Antibody Fv variants against a bacterial YCII-related domain-containing protein

The starting design was an antibody Fv modelled against a bacterial YCII-related domain-containing protein. Its VL loops lay along a helical stretch of the target, while its third VH loop met a neighbouring strand and loop.

Target sequence: MFILLLTYTAELAEIEPLMPAHMAWVEAHYHDGTFLISGRLVPRTGGVILARAASRDAVETLVAADPFTEAGVARYDVLEFMPSRTATGFENLLN

Starting design: VH: QVQLVQSGAEVKKPGASVKVSCKAFGYTFTDYGIHWVRQAPGQGLEWVGWIYPENGETNYAQKFQGRVTMTRDTSISTAYMELSRLRSDDTAVYYCAREDEYKDAIDIWGQGTMVTVSS VL: DIQMTQSPSSVSASVGDRVTIACRASESIYEYLNWYQQRPGKAPQLLIYAASNLQSGVPSRFSGSGSGTDFTLTINSLQPEDFATYYCQQSFLYTHTFGGGTKLEIK

This is the structural model for those sequences.
């Protein structure tokens, strides 16, 4: 399981034109089951994504394809962790 | 309590400028974006622009580009909107409004400032 | 810019009625759609954020639904205090845009 921490490295005025392409990339990976939950940081300095993937290398390839990464307006920090516990109703995350 | 308090009503002639102030109370001013939204008499809401007080970053509606300037003074928790080369169709109530970034929505509105442009 | 189209522009209804107001975006805004209520002579107030979430203090007779381009605000069991104008607004981009508004008149 991976936490993808997105940090903006450009002003919001440079980020905003890329939002449609970025969100299309996000939606594609919800549809393929890789992304489980995501959101904007508060304050709005980036975003966070919880992802399930086969390997760290798969995640690194995935984040490199984000339109924000390709345009050089943001960067990802990738944290890998082993899920061991969930709240009631979220047990499928352990699979 | 959280609130935004705006400067008083203004009457201007065409070609003049107006500067509206918006003072924040009860929260950390630099943590939230400030939107400016106007409403002509009997009309709907029209977005004018946005400022992020922490760094002064702005984004303006295309219609107002070149005529509007949004600034802030973080030492007194106050945002400003200046609109230049005023026309009669700029007559409106001008609101400042705080965005709650957890909601991506405007959650606090100022009381509004009536700006009347007449000859 | 993302264009927001509200319908109807006005509606007359009686206390106790169910009212539905529509909002359409010119392109997908996902769930980044908010609803505001504006009573006569007052500043707008947030009702619904992220398409379907009720703002704190808003009565449960208000609900929102939709995603992508098509959104609905529903008022169940209309009350006299619901006489107001309602606006949708997209927050997908910081260049926010509002719908034209729907004026709700109570018979």
């Amino acid at each position: 399981m991976f936490i993808l921490l997105l940090t903006y490295t450009a002003e919001l005025a440079e980020i905003e034109p890329l939002m449609p392409a970025h969100m299309a990339w996000v939606e594609a990976h919800y549809h393929d089951g890789t992304f489980l939950i995501s959101g904007r940081l508060v304050p709005r300095t980036g975003g966070v994504i919880l992802a399930r993937a086969a390997s760290r290398d798969a995640v690194e390839t995935l984040v490199a394809a984000d339109p924000f990464t390709e345009a050089g307006v943001a960067r990802y920090d990738v944290l890998e962790f082993m899920p061991s516990r969930t709240a009631t109703g979220f047990e499928n995350l352990l699979n | 309590q959280v609130q935004l308090v705006q400067s008083g009503a203004e009457v201007k002639k065409p070609g003049a400028s107006v500067k509206v102030s918006c003072k924040a109370f009860g929260y950390t001013f630099t943590d939230y974006g400030i939107h400016w939204v106007r409403q002509a008499p009997g009309q709907g809401l029209e977005w004018v622009g946005w400022i992020y007080p922490e760094n002064g970053e702005t984004n303006y509606a295309q219609k107002f580009q070149g005529r509007v300037t949004m600034t802030r003074d973080t030492s007194i928790s106050t945002a400003y909107m200046e609109l230049s080369r005023l026309r009669s169709d700029d007559t409106a109530v001008y609101y400042c409004a705080r965005e709650d970034e957890y909601k991506d929505a405007i959650d606090i509105w100022g009381q509004g400032t009536m700006v009347t442009v007449s000859s | 810019d993302i264009q927001m189209t509200q319908s109807p522009s006005s509606v007359s209804a009686s206390v106790g009625d169910r009212v539905t107001i529509a909002c359409r975006a010119s392109e997908s805004i996902y769930e980044y759609l908010n609803w505001y209520q504006q009573r006569p002579g007052k500043a707008p107030q947030l009702l619904i954020y992220a398409a379907s979430n009720l703002q704190s203090g808003v009565p449960s007779r208000f609900s929102g639904s939709g995603s992508g381009t098509d959104f609905t605000l529903t008022i169940n069991s209309l009350q006299p205090e619901d006489f107001a104008t309602y606006y949708c607004q997209q927050s997908f981009l910081y260049t926010h845009t509002f719908g034209g508004g729907t004026k709700l008149e109570i018979k």

All structures were computed, and the effect of each substitution was judged from the predicted interface, with nothing measured. Numbering runs sequentially along each chain. Antibody residues carry a VH or VL label, and unlabelled residues belong to the target.

CDR-L3 sat at the centre of the site. VL Phe92 rested on Met19, Pro20 and Met23, VL Leu93 on Met19, and VL Tyr94 on Leu12, Glu16 and Arg44, while the loop's backbone hydrogen bonded to Glu16 and Arg40. VL Tyr30 covered Met23 and Glu27, and VL Tyr32 lay against Arg40. VH Trp50 and VH Glu57 met Leu12, VH Glu101 and VH Tyr102 met Val42, and VH Asp104 formed a salt bridge with Arg40.

1. VL Tyr94Glu lowered predicted affinity. The tyrosine in CDR-L3 had spanned Leu12, Glu16 and Arg44, and the mutant could not be placed reliably on the target. Losing the ring and bringing a negative charge near Glu16 were both plausible costs.

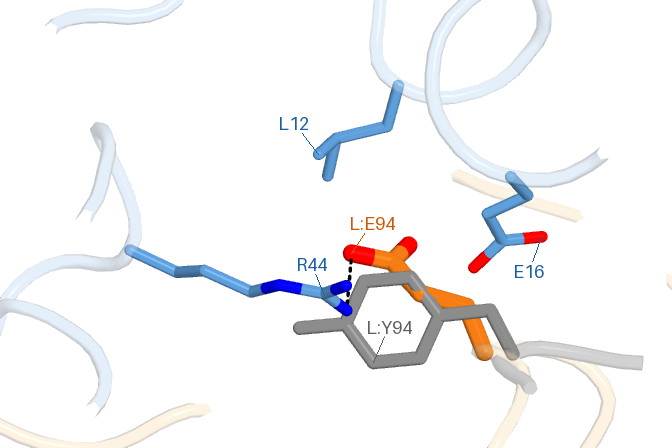
VL Tyr94Glu is shown with the old side chain in gray, the new one in orange, and target Leu12, Glu16 and Arg44 in blue. Only one of the repeated predictions is pictured each time, with dashes for its possible hydrogen bonds; the discussion ignores those that don't recur across predictions.

2. VL Leu93Lys ranked lower than the parent sequence. Leucine had made a hydrophobic contact with Met19 in the helix. No dependable pose emerged with lysine, but a charged group was probably a poor partner for that nonpolar surface.

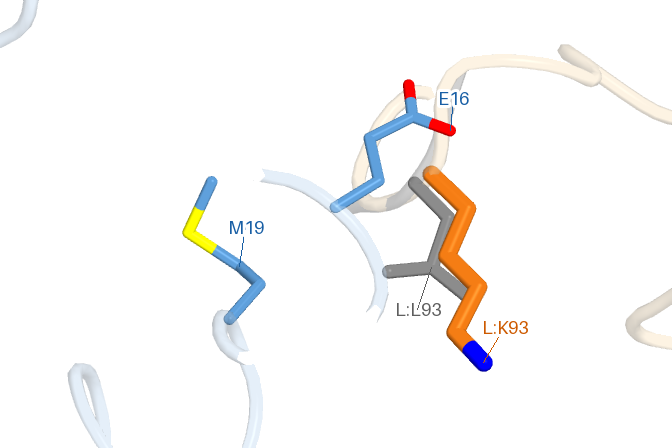
VL Leu93Lys is shown beside target Glu16 and Met19.

3. With VL Leu93Arg, the modelled interaction got weaker. The binding geometry was again uncertain, so nothing could be said about the arginine's contacts. Taken with the lysine result, this suggested that the position beside Met19 was ill suited to long, positively charged side chains.

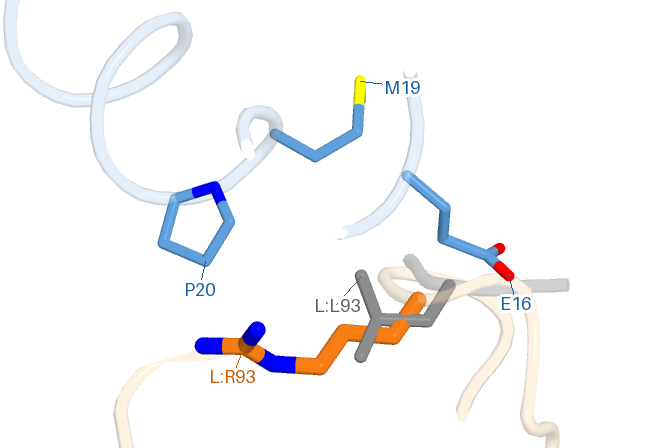
VL Leu93Arg is overlaid on the parent pose, with target Glu16, Met19 and Pro20.

4. VL Tyr32Ser left predicted affinity about the same and was not kept. The CDR-L1 tyrosine had leaned on Arg40, whereas serine made no consistent contact. Among other shifts, VL Tyr94 picked up packing on Arg40 and a hydrogen bond to Tyr8, which may have offset the loss.

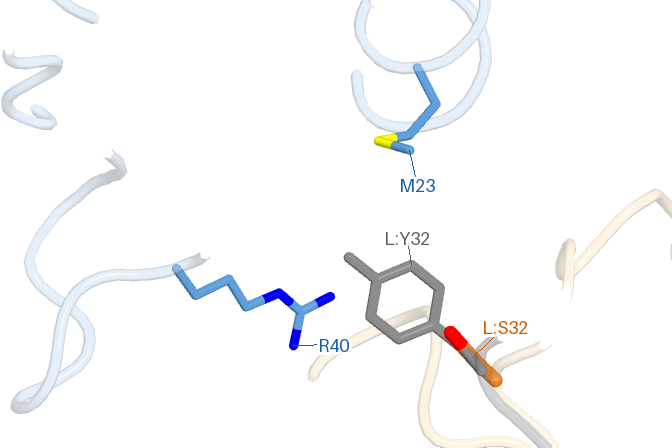
VL Tyr32Ser is shown with target Met23 and Arg40.

5. VL Phe92Ile ranked about level with the parent sequence, which stayed in place. Isoleucine retained the Met23 contact and the backbone hydrogen bond to Arg40 but no longer reached Met19 or Pro20. VL Tyr32 also came against Met23. A smaller hydrophobic side chain appeared sufficient here.

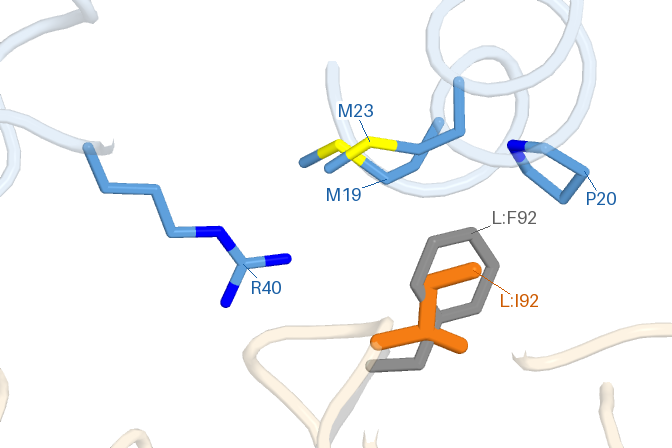
VL Phe92Ile is shown among target Met19, Pro20, Met23 and Arg40.

6. VL Ser91Lys was predicted to destabilize the complex. Serine had hydrogen bonded to Arg40 through its backbone, and the mutant had no well-defined pose. Since lysine offers the same backbone, the likelier problem was its bulk or its positive charge close to the arginine.

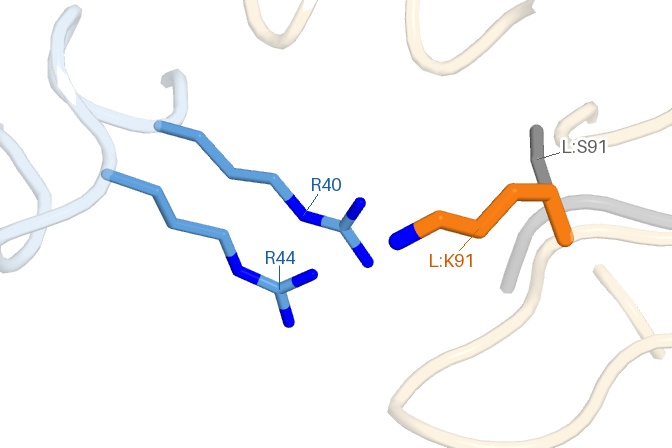
VL Ser91Lys is overlaid on the parent pose, with target Arg40 and Arg44.

7. VH Asp104Glu made little difference to the modelled interaction and was not carried forward. Either acid at this CDR-H3 position lay against Arg40 and formed the salt bridge, so the pairing seemed to tolerate an extra methylene. Nearby, VH Glu101 lost its hydrogen bond to the Arg44 backbone.

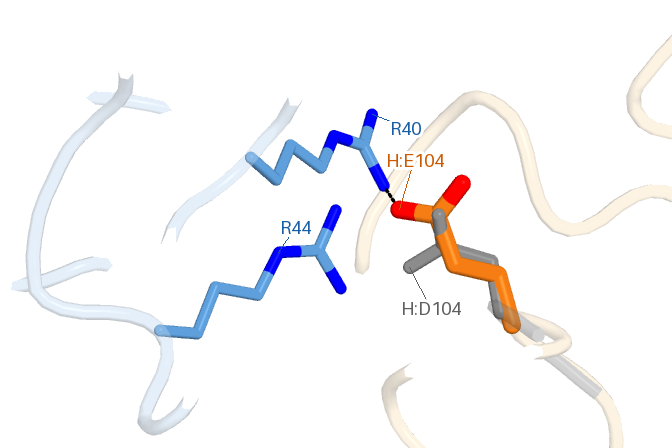
VH Asp104Glu is shown with target Arg40 and Arg44.

8. VH Glu101Lys raised predicted affinity sharply and entered the parent sequence. The CDR-H3 glutamate had touched Val42 and Arg44 and hydrogen bonded to the Arg44 backbone, whereas lysine kept only Val42. Elsewhere, VH Trp50 moved from Leu12 to Arg44, VL Tyr32 met Met23, and VL Tyr94 hydrogen bonded to Tyr8. VH Glu57 lost its bond to the Leu12 backbone, and VH Tyr102 left Val42. These contacts did not explain so large a gain, especially as some had also appeared in neutral mutants.

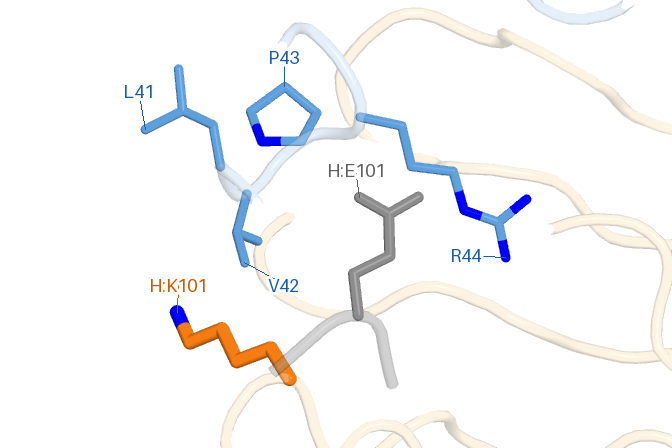
VH Glu101Lys is shown beside target Leu41, Val42, Pro43 and Arg44.

9. The modelled interaction got stronger with VH Gly33Tyr, and the substitution was kept. Glycine in CDR-H1 had made no lasting contact. Tyrosine reached the target loop, lay against Arg44 and hydrogen bonded to its backbone, while VH Trp50 regained Leu12. The ring probably filled unused space and brought a hydroxyl within bonding distance.

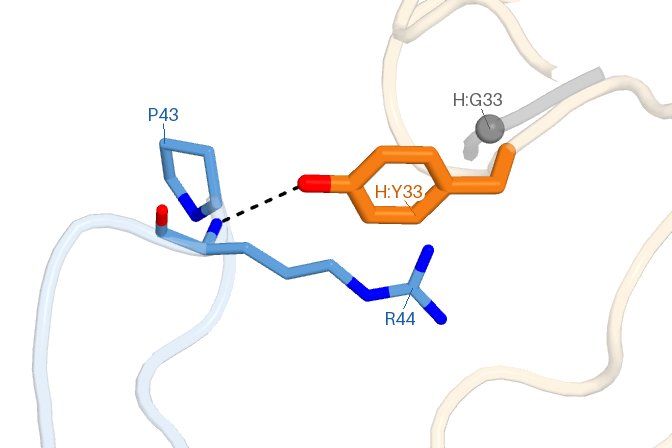
VH Gly33Tyr is shown with target Pro43 and Arg44.

10. VL Tyr94His ranked lower. In the updated parent sequence, the tyrosine sat among Tyr8, Leu12, Met19, Arg40 and Arg44. Histidine preserved the hydrogen bond to Tyr8 and added one to Arg44, but it stopped packing against Tyr8, and VH Trp50 came away from Arg44. The extra polar contact apparently did not make up for a smaller, less hydrophobic ring.

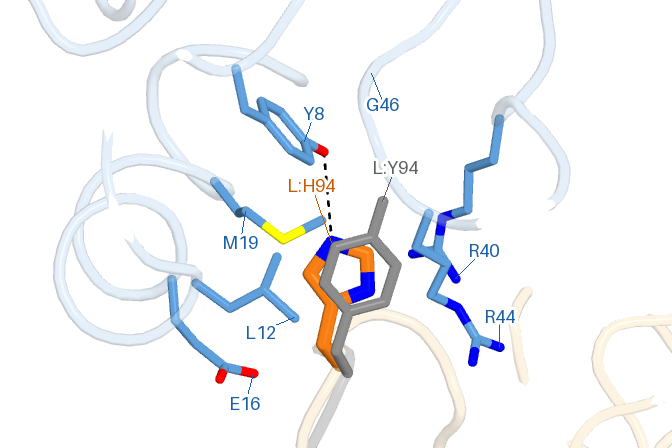
VL Tyr94His is shown among target Tyr8, Leu12, Glu16, Met19, Arg40 and Arg44.

11. Predicted affinity fell steeply with VL Tyr94Val. Where tyrosine had bridged the helix, strands and loop, the valine mutant yielded no trustworthy arrangement. Its short, branched side chain was presumably unable to fill the pocket or reach Tyr8.

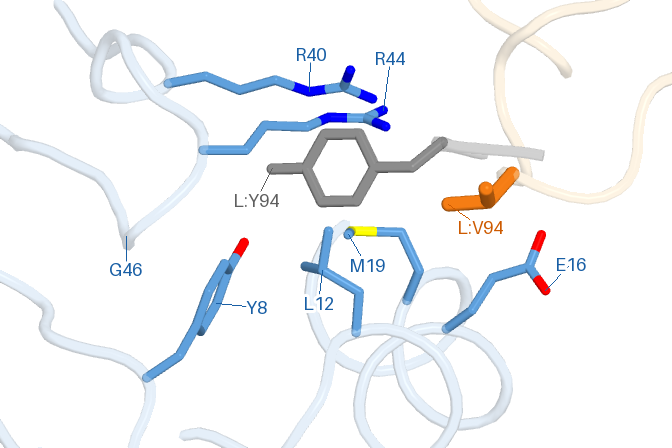
VL Tyr94Val is shown with target Tyr8, Leu12, Glu16, Met19, Arg40 and Arg44.

12. VL Tyr30Glu weakened the modelled interaction. The CDR-L1 ring had covered Met23 and Glu27, but glutamate only grazed Met23. VL Tyr32 also lost Met23, and the salt bridge from VH Asp104 to Arg40 disappeared. Reduced packing and repulsion from Glu27 may together have loosened this side of the interface.

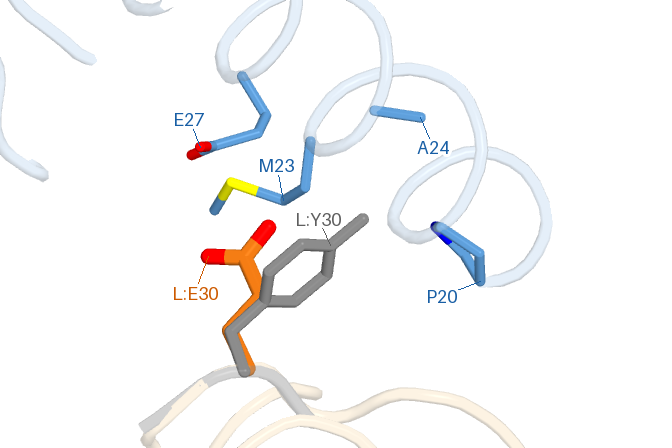
VL Tyr30Glu is shown beside target Pro20, Met23, Ala24 and Glu27.

13. VL Tyr94Leu was predicted to destabilize the complex. Leucine held on to Leu12, Met19 and the backbone hydrogen bond to Glu16, but gave up Tyr8, Arg40 and Arg44. Hydrophobicity seemed enough for the helical side of the pocket, while spanning the rest appeared to require a ring.

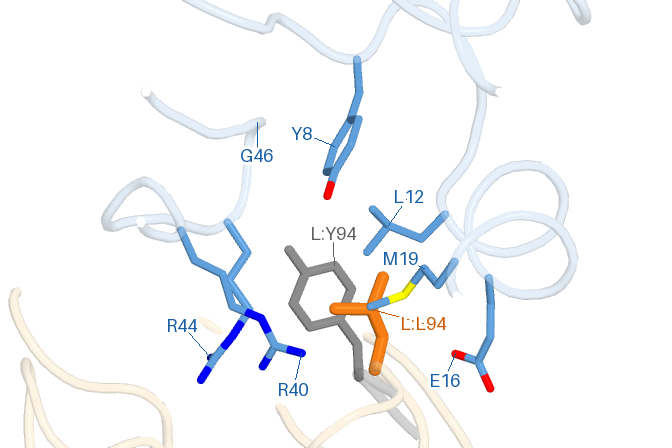
VL Tyr94Leu is shown among target Tyr8, Leu12, Glu16, Met19, Arg40 and Arg44.

14. VH Asn59Ser left the ranking essentially unchanged, and the asparagine was retained. This CDR-H2 residue had only brushed Glu16, and serine made no persistent contact, so there was probably little to lose.

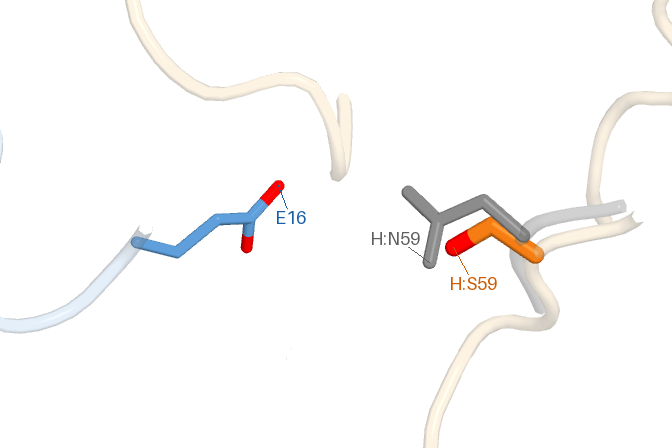
VH Asn59Ser is shown near target Glu16.

15. VL Tyr94Trp was predicted to stabilize the complex and joined the parent sequence. The indole gave up the Tyr8 hydrogen bond and the Arg40 contact, but extended its packing to Ile15 and Glu16 and hydrogen bonded to the Arg44 backbone. VH Asn59 now met Leu12, VH Asp104 lay against Arg40, and the VL Phe92 backbone bonded to Arg44. In exchange, Arg44 lost its packing with VH Tyr33 and VH Trp50 and a salt bridge with VH Glu99. Fuller occupation of the pocket likely outweighed those losses.

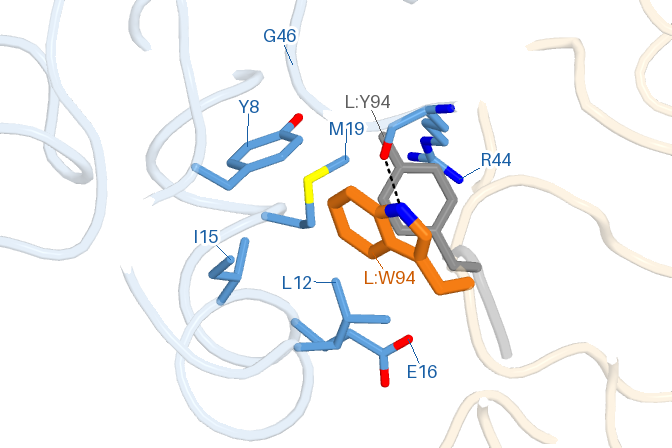
VL Tyr94Trp is shown among target Tyr8, Leu12, Ile15, Glu16, Met19 and Arg44.

16. VH Tyr33Val ranked far lower. The tyrosine had by then rested on Pro43 while still bonding to the Arg44 backbone, and valine held neither contact. VL Leu93 and VL Trp94 also lost their hydrogen bonds with Arg44, suggesting that the tyrosine helped position the target loop against CDR-L3.

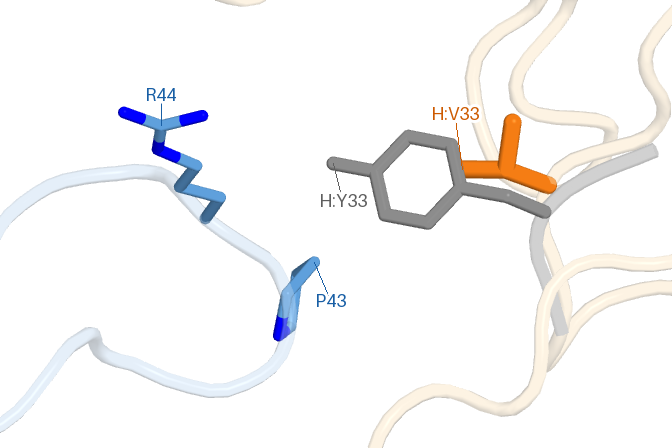
VH Tyr33Val is shown with target Pro43 and Arg44.

17. With VH Lys101Tyr, the modelled interaction became much weaker. Both side chains lay against Val42, so the contacts did not account for the drop. Lysine had far outranked both an acidic and a neutral residue, hinting that positive charge mattered, although no salt-bridge partner was seen.

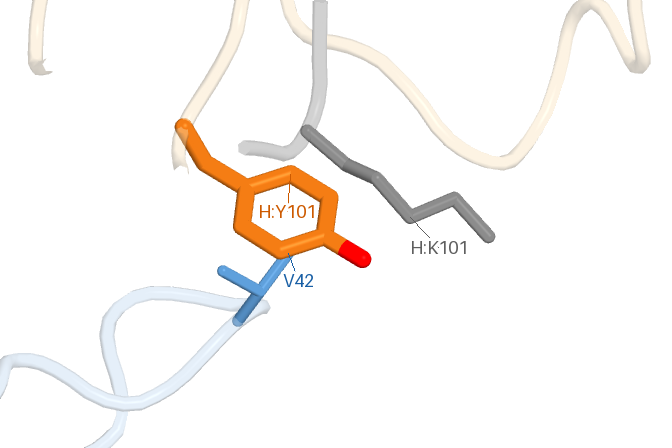
VH Lys101Tyr is shown beside target Val42.

The best design of the series combined VH Gly33Tyr/Glu101Lys with VL Tyr94Trp. It ranked far higher than the starting design, and its interface was predicted with confidence.

Final design: VH: QVQLVQSGAEVKKPGASVKVSCKAFGYTFTDYYIHWVRQAPGQGLEWVGWIYPENGETNYAQKFQGRVTMTRDTSISTAYMELSRLRSDDTAVYYCAREDKYKDAIDIWGQGTMVTVSS VL: DIQMTQSPSSVSASVGDRVTIACRASESIYEYLNWYQQRPGKAPQLLIYAASNLQSGVPSRFSGSGSGTDFTLTINSLQPEDFATYYCQQSFLWTHTFGGGTKLEIK

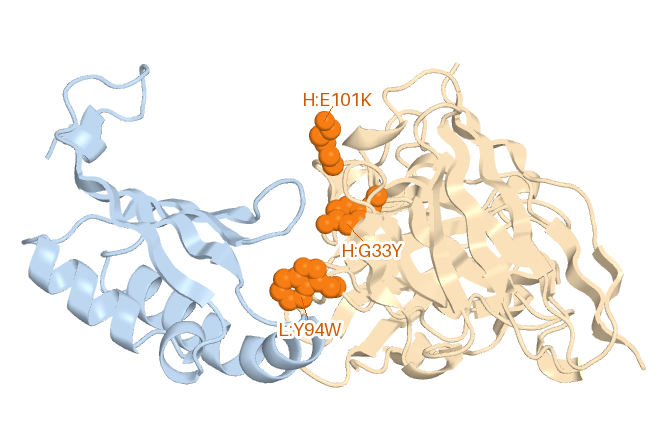
The whole final complex is shown with the target in pale blue, the Fv in pale orange, and side chains that differ from the start as orange spheres.

The predictions favored a large aromatic residue at VL position 94, with tryptophan best filling the pocket lined by Tyr8, Leu12, Ile15, Met19 and Arg44. Along the target loop, they favored VH Tyr33 against Pro43 and the Arg44 backbone, and VH Lys101 beside Val42. The top-ranked design also kept VL Tyr30 over Met23 and Glu27, hydrophobic residues at VL positions 92 and 93, a small residue at VL position 91, and an acid at VH position 104 facing Arg40. VL Ser32, VL Ile92, VH Ser59 and VH Glu104 were each tolerated where tried. The predictions argued against lysine at VL position 91, either lysine or arginine at VL position 93, glutamate at VL position 30, anything smaller than tyrosine at VL position 94, small residues at VH position 33, and glutamate or tyrosine at VH position 101.